# A minibinder for a Streptomyces peptidoglycan-binding protein

We start with a 63-residue minibinder whose three helices and trailing loop rest against a surface made mostly of loops. That surface belongs to our target, a peptidoglycan-binding protein from Streptomyces.

Here is the target: MRKTLATAAGLGLATLGMLVPAGTAQADEPAAAPAAATCSDNYNNAANGYMYAYWNDRCEGYLGRSSGVDSDWGNSTGGFQGDDENRATSLLHKGTSGLAVAFYRLTGYSGGHICLTQNEQYASTLVDGADDYGFDRFSSGYVADNRISSHRWVDKDDCSNFMR

And here is the starting design: PSEAEQVAAWLRMVADMLAWIEREGATPEDLEDQAYLLSPEGAREFMADVANGDDPYDPRRRN

Every structure and outcome we discuss comes from computation, not from experiment.

The binder's Met13, Met17, Leu37, Phe46 and Tyr57 gather around target Tyr142, and its Trp20 lies against target Arg137 and Gly141. Binder Asp16 forms a salt bridge with target Arg137, while binder Asp49 and Asp54 pair with target Arg147. We compare each variant with the best design so far, which we call the working design.

## 1. p.Asp16Glu

Applied to this binder, p.Asp16Glu is predicted to be highly beneficial for binding. This first-helix residue keeps its salt bridge to target Arg137, but it is one methylene longer, and the binder repositions. Binder Met13 now reaches target Val143, and Met17 reaches target Ser140 and Gly141. In exchange, binder Gln34 leaves Ser140, and Asp33 loses its hydrogen bond to target Gly111. The extra reach may let the helix settle more favorably, and we carry Glu16 forward.

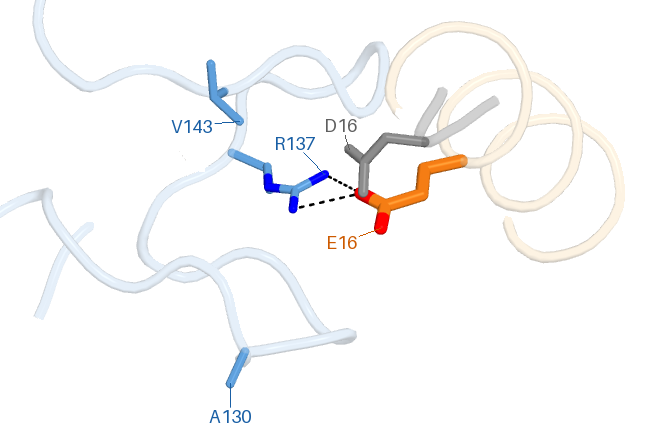
Here is p.Asp16Glu, with the old side chain in gray, the new one in orange, and target Ala130, Arg137 and Val143 in blue. Throughout, dashed lines are the polar contacts of just the one model drawn; the text goes by what most predictions agree on, which may be fewer bonds.

## 2. p.Asp30Met

In terms of predicted binding, p.Asp30Met makes the binder far inferior to the working design. Asp30, on the second helix, hydrogen-bonds to target Ser139 and sits against both it and Ser140. The variant cannot be placed reliably, but we can infer that a long, greasy side chain is a poor partner for these serines.

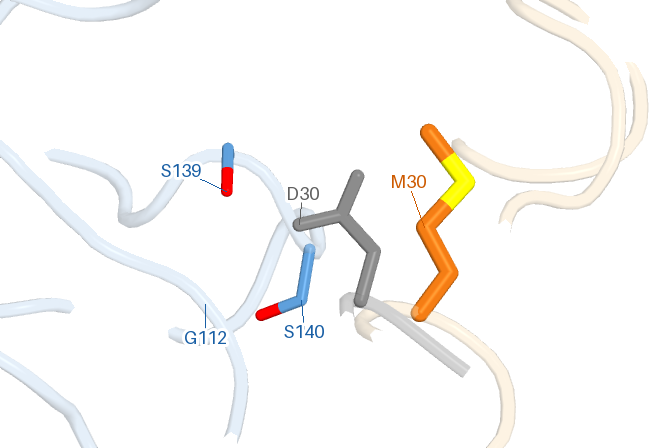
We see p.Asp30Met beside target Gly112, Ser139 and Ser140.

## 3. p.Trp20Arg

Here p.Trp20Arg sharply lowers modelled binding. From the first helix, the tryptophan spreads across target Tyr133, Gly134, Arg137 and Ser139 through Gly141, and hydrogen-bonds to the Ser139 backbone. No convincing complex emerges with arginine, which probably suffers both from lacking the broad ring and from bringing positive charge toward Arg137.

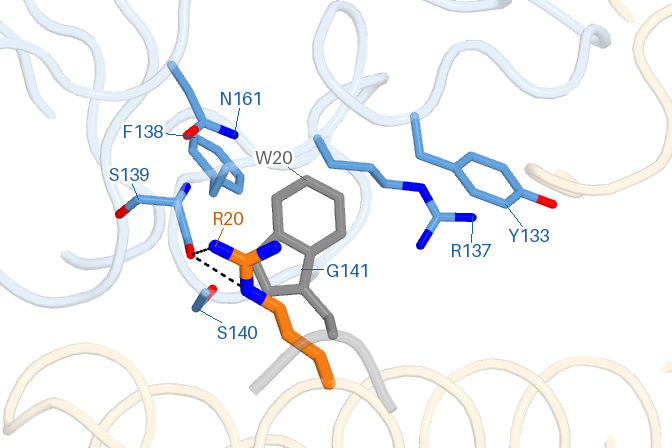
Around p.Trp20Arg lie target Tyr133, Arg137 through Gly141, and Asn161.

## 4. p.Arg61Leu

With p.Arg61Leu, the predicted affinity falls. Arg61, in the binder's trailing loop, only grazes target Asp57 and Val127, and leucine finds no lasting partner. Such faint contacts don't explain the loss.

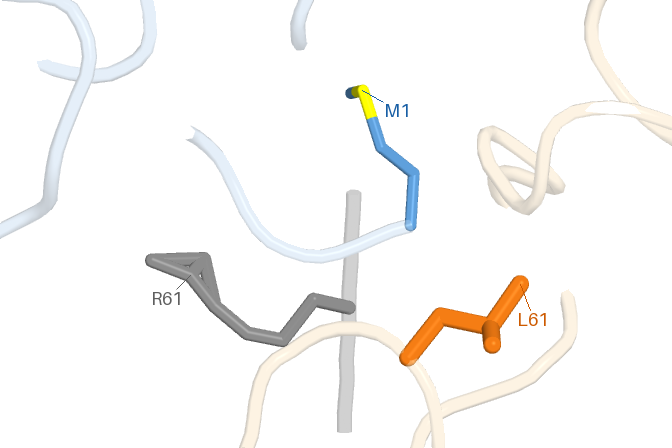
This view shows p.Arg61Leu and target Met1, with the old binder laid onto the new pose.

## 5. p.Glu16Gln

Computation places p.Glu16Gln far below the working design. Glutamine has about the same reach as glutamate but no charge, so the salt bridge to target Arg137 becomes a hydrogen bond. Taken with the aspartate we began with, this suggests that the position needs length and negative charge together.

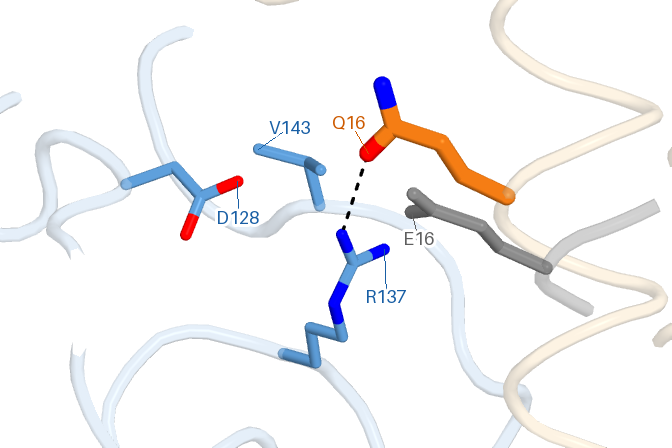
Target Asp128, Arg137 and Val143 are drawn around p.Glu16Gln.

## 6. p.Glu29Pro and p.Phe46Ile

Once p.Glu29Pro and p.Phe46Ile are introduced, the binder is expected to bind far more loosely. Binder Glu29 merely brushes target Gly111 and Gly112, whereas Phe46, on the third helix, leans on target Tyr142. We have no trustworthy structure for the pair. Proline could disturb the second helix, and isoleucine removes an aromatic partner for Tyr142, but we cannot divide the blame.

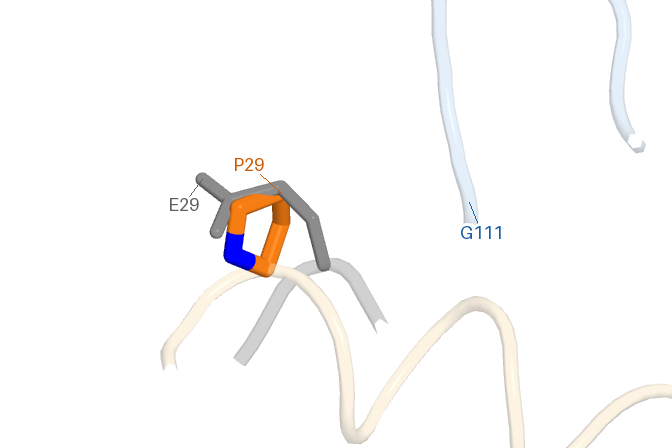
We see p.Glu29Pro near target Gly111, with the variant laid onto the earlier pose.

## 7. p.Glu45Thr

In this binder, p.Glu45Thr is predicted to be strongly detrimental. Glu45 extends from the third helix to form a salt bridge with target Arg105 and a hydrogen bond with target Asn86. The variant's placement is uncertain, though short, uncharged threonine seems unlikely to replace those links, and it is also less comfortable in a helix.

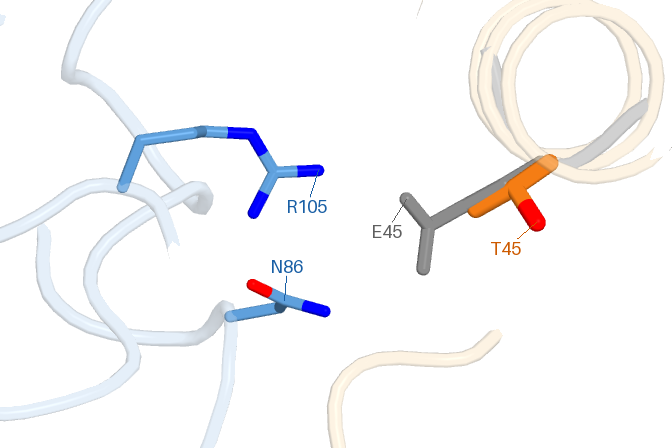
Overlaid on the earlier pose, p.Glu45Thr appears with target Asn86 and Arg105.

## 8. p.Asp33Arg

As far as computed binding goes, p.Asp33Arg leaves us far behind the working design. Asp33, on the second helix, nestles among target Arg105, Gly111, Ser140 and Tyr142, hydrogen-bonding to Ser140 and the Gly112 backbone. Arginine yields no dependable arrangement, plausibly because it crowds this niche and repels Arg105.

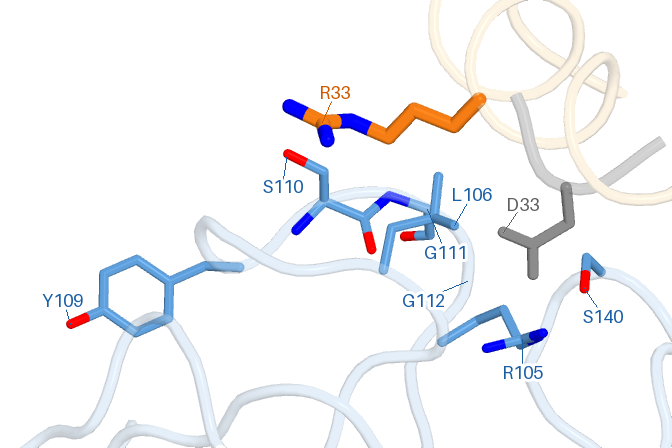
Here p.Asp33Arg is laid onto the earlier pose among target Arg105, Leu106, Tyr109 through Gly112, and Ser140.

## 9. p.Asp30Tyr and p.Arg61Thr

Together, p.Asp30Tyr and p.Arg61Thr greatly lower predicted binding. We replace both the binder's hydrogen-bond partner for target Ser139 and the loop arginine that skims target Asp57 and Val127, and the complex becomes uncertain. Tyrosine may be too bulky beside the serine, but either mutation could contribute.

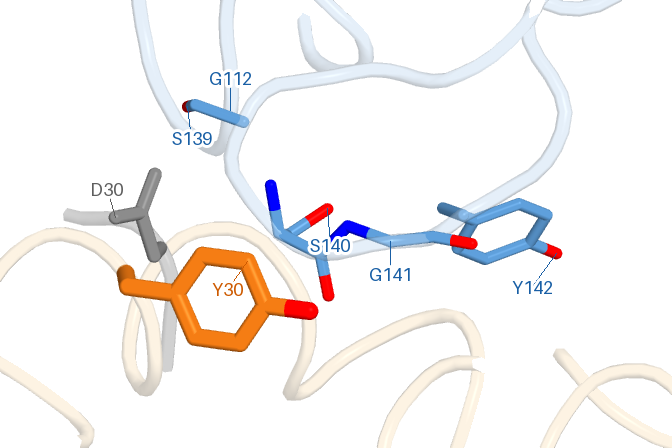
Superimposed on the earlier pose, p.Asp30Tyr appears with target Gly112 and Ser139 through Tyr142.

## 10. p.Glu32Ala and p.Asp54Phe

With p.Glu32Ala and p.Asp54Phe, the computed affinity rises. On the second helix, Glu32 gives up a hydrogen bond to the target Gly111 backbone, and alanine only brushes target Leu106 and Gly111. In the loop, Asp54 has a salt bridge to target Arg147 and a hydrogen bond to Asn146, but sits near the target's negative Asp145. Phenylalanine instead rests on target Arg87. Elsewhere, binder Asn63 gains a hydrogen bond to target Asn56, and binder Met17 leaves target Gly141.

Less repulsion and new packing may outweigh the lost polar links, although neither mutation is tested alone. Both join Glu16 in the working design.

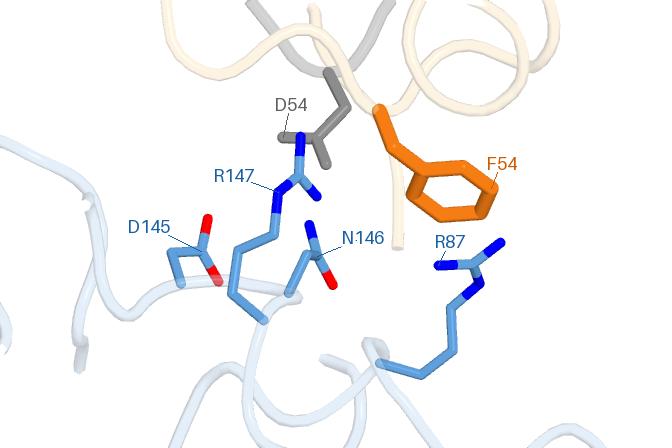
We see p.Asp54Phe with target Arg87, Asp145, Asn146 and Arg147.

## 11. p.Glu45Tyr

The prediction for p.Glu45Tyr puts it far below the working design. Binder Glu45 still pairs with target Arg105, and with tyrosine no clear binding mode appears. A small neutral residue and a large one have now both fared badly here, which points to the charge.

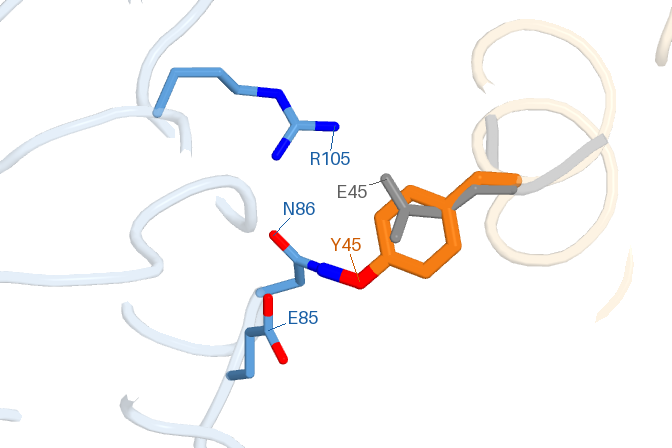
Target Glu85, Asn86 and Arg105 accompany p.Glu45Tyr.

## 12. p.Arg61His

Once p.Arg61His is in place, the binder is predicted to hold the target more loosely. In the current working design, Arg61 lies against target Val127 and forms a salt bridge with target Asp145. Histidine hydrogen-bonds to target Asn146 instead, the binder moves, and its Asn63 loses the hydrogen bond to target Asn56. A shorter, mostly neutral side chain apparently cannot stand in for arginine.

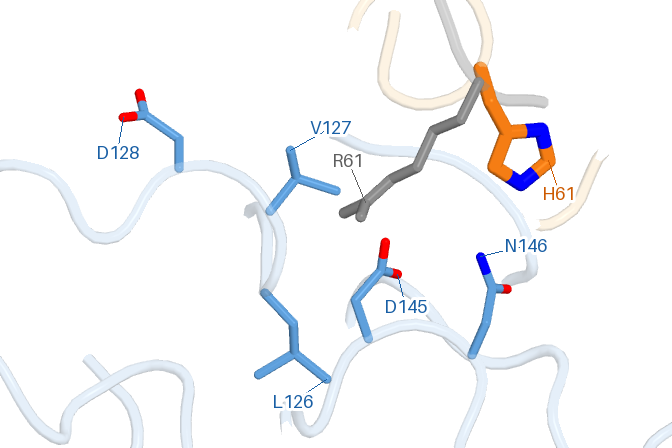
Here is p.Arg61His with target Leu126 through Asp128, Asp145 and Asn146.

## 13. p.Trp20Arg

Applied to the updated working design, p.Trp20Arg is predicted to be severely detrimental. Tryptophan here covers target Gly134, Arg137, Ser140 and Gly141 and keeps its hydrogen bond to the Ser139 backbone. Arginine again leaves the complex unresolved, suggesting that the changes elsewhere do not reduce the need for this ring.

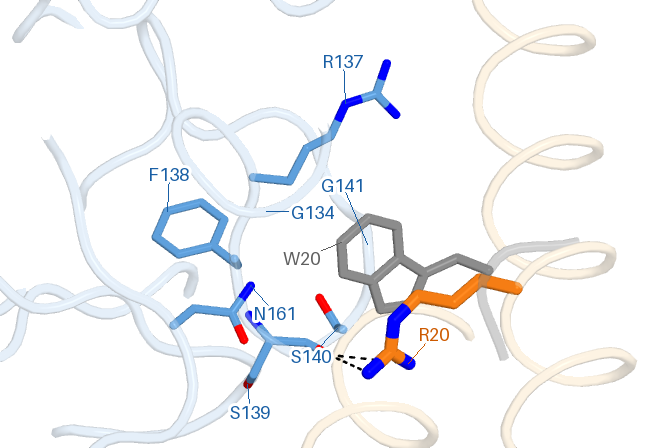
This view places p.Trp20Arg among target Gly134, Arg137 through Gly141, and Asn161.

## 14. p.Asp30Leu

In modelled binding, p.Asp30Leu is far inferior to the working design. Leucine still touches target Ser140 but loses the hydrogen bond and packing with Ser139. The binder shifts: its Asp33 trades packing on target Arg105 for Gly112, its Leu37 meets Arg105, and its Gln34 hydrogen-bonds to the Ser140 backbone. Meanwhile, binder Met13 and Trp20 lose target Val143 and Gly134, respectively. All three replacements at position 30 fit a preference for a short, polar side chain.

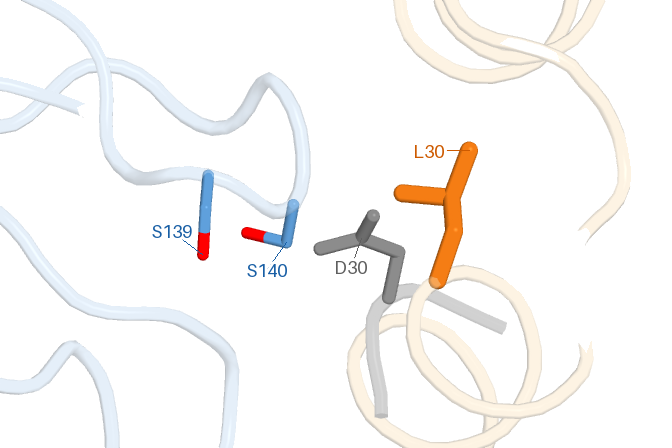
We see p.Asp30Leu beside target Ser139 and Ser140, with the old binder laid onto the new pose.

## 15. p.Met17Asn and p.Ala32Met

Here p.Met17Asn and p.Ala32Met steeply lower the expected binding. Met17, on the first helix, presses against target Ser140 and Tyr142, while binder Ala32 scarcely reaches target Leu106 and Gly111. Losing a nonpolar neighbor of Tyr142 is a plausible cause, but with two mutations and no reliable structure, we cannot be sure.

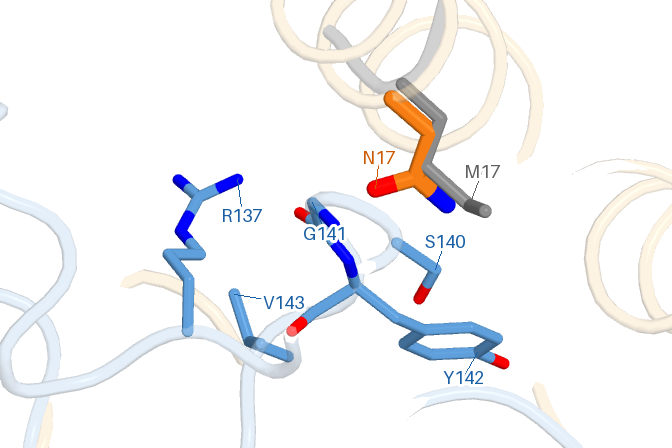
Laid onto the earlier pose, p.Met17Asn appears with target Arg137 and Ser140 through Val143.

## 16. p.Leu37Ala

With p.Leu37Ala, the predicted affinity falls a long way. This second-helix position still touches target Tyr142, but with three fewer carbons. Binder Met17 also loses target Ser140, and binder Asn63 loses its hydrogen bond to target Asn56. Filling the space beside the tyrosine seems to matter more than simply touching it.

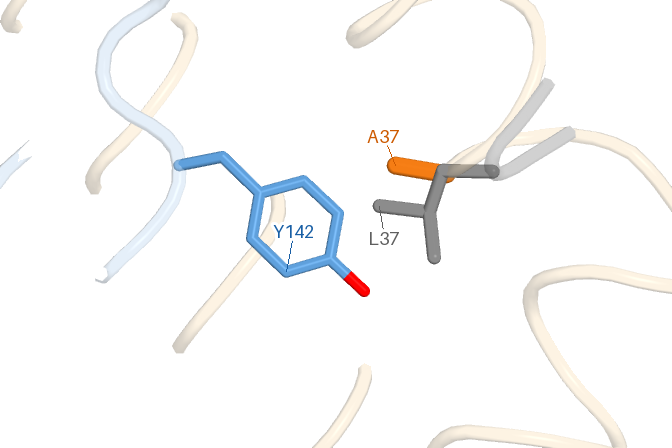
Here is p.Leu37Ala next to target Tyr142.

## What this target wants

The best design is variant 10, carrying p.Asp16Glu, p.Glu32Ala and p.Asp54Phe, and it is predicted to bind far better than the start.

Its sequence is: PSEAEQVAAWLRMVAEMLAWIEREGATPEDLADQAYLLSPEGAREFMADVANGFDPYDPRRRN

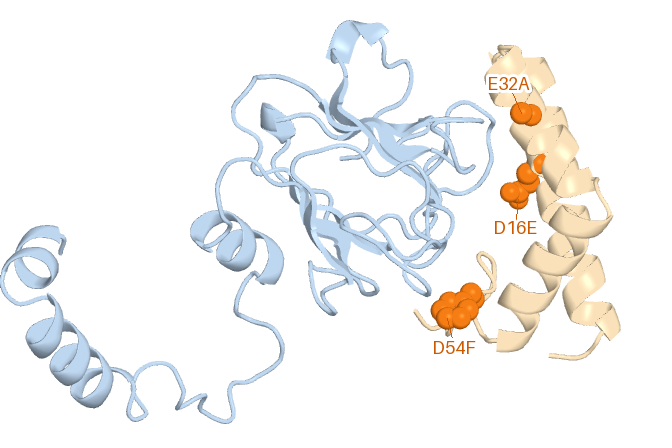
The whole final complex shows the target in pale blue and the binder in pale orange, with side chains that differ from the start as orange spheres.

The predictions favor substantial nonpolar side chains around target Tyr142, supplied by binder Met13, Met17, Leu37 and Phe46, with the most direct evidence for Leu37. Beside them, they favor tryptophan at binder position 20 and compact aspartates at 30 and 33, which hydrogen-bond to target Ser139 and Ser140.

Around that center, they favor long, complementary charges: binder Glu16 for target Arg137, Glu45 for target Arg105, and Arg61 near target Asp145. Binder Ala32 and Phe54 are favored as a pair.

On these predictions, we should avoid neutralizing binder positions 16, 45 or 61, putting arginine at 20 or 33, placing larger nonpolar residues at 30, and trimming the side chains that surround target Tyr142.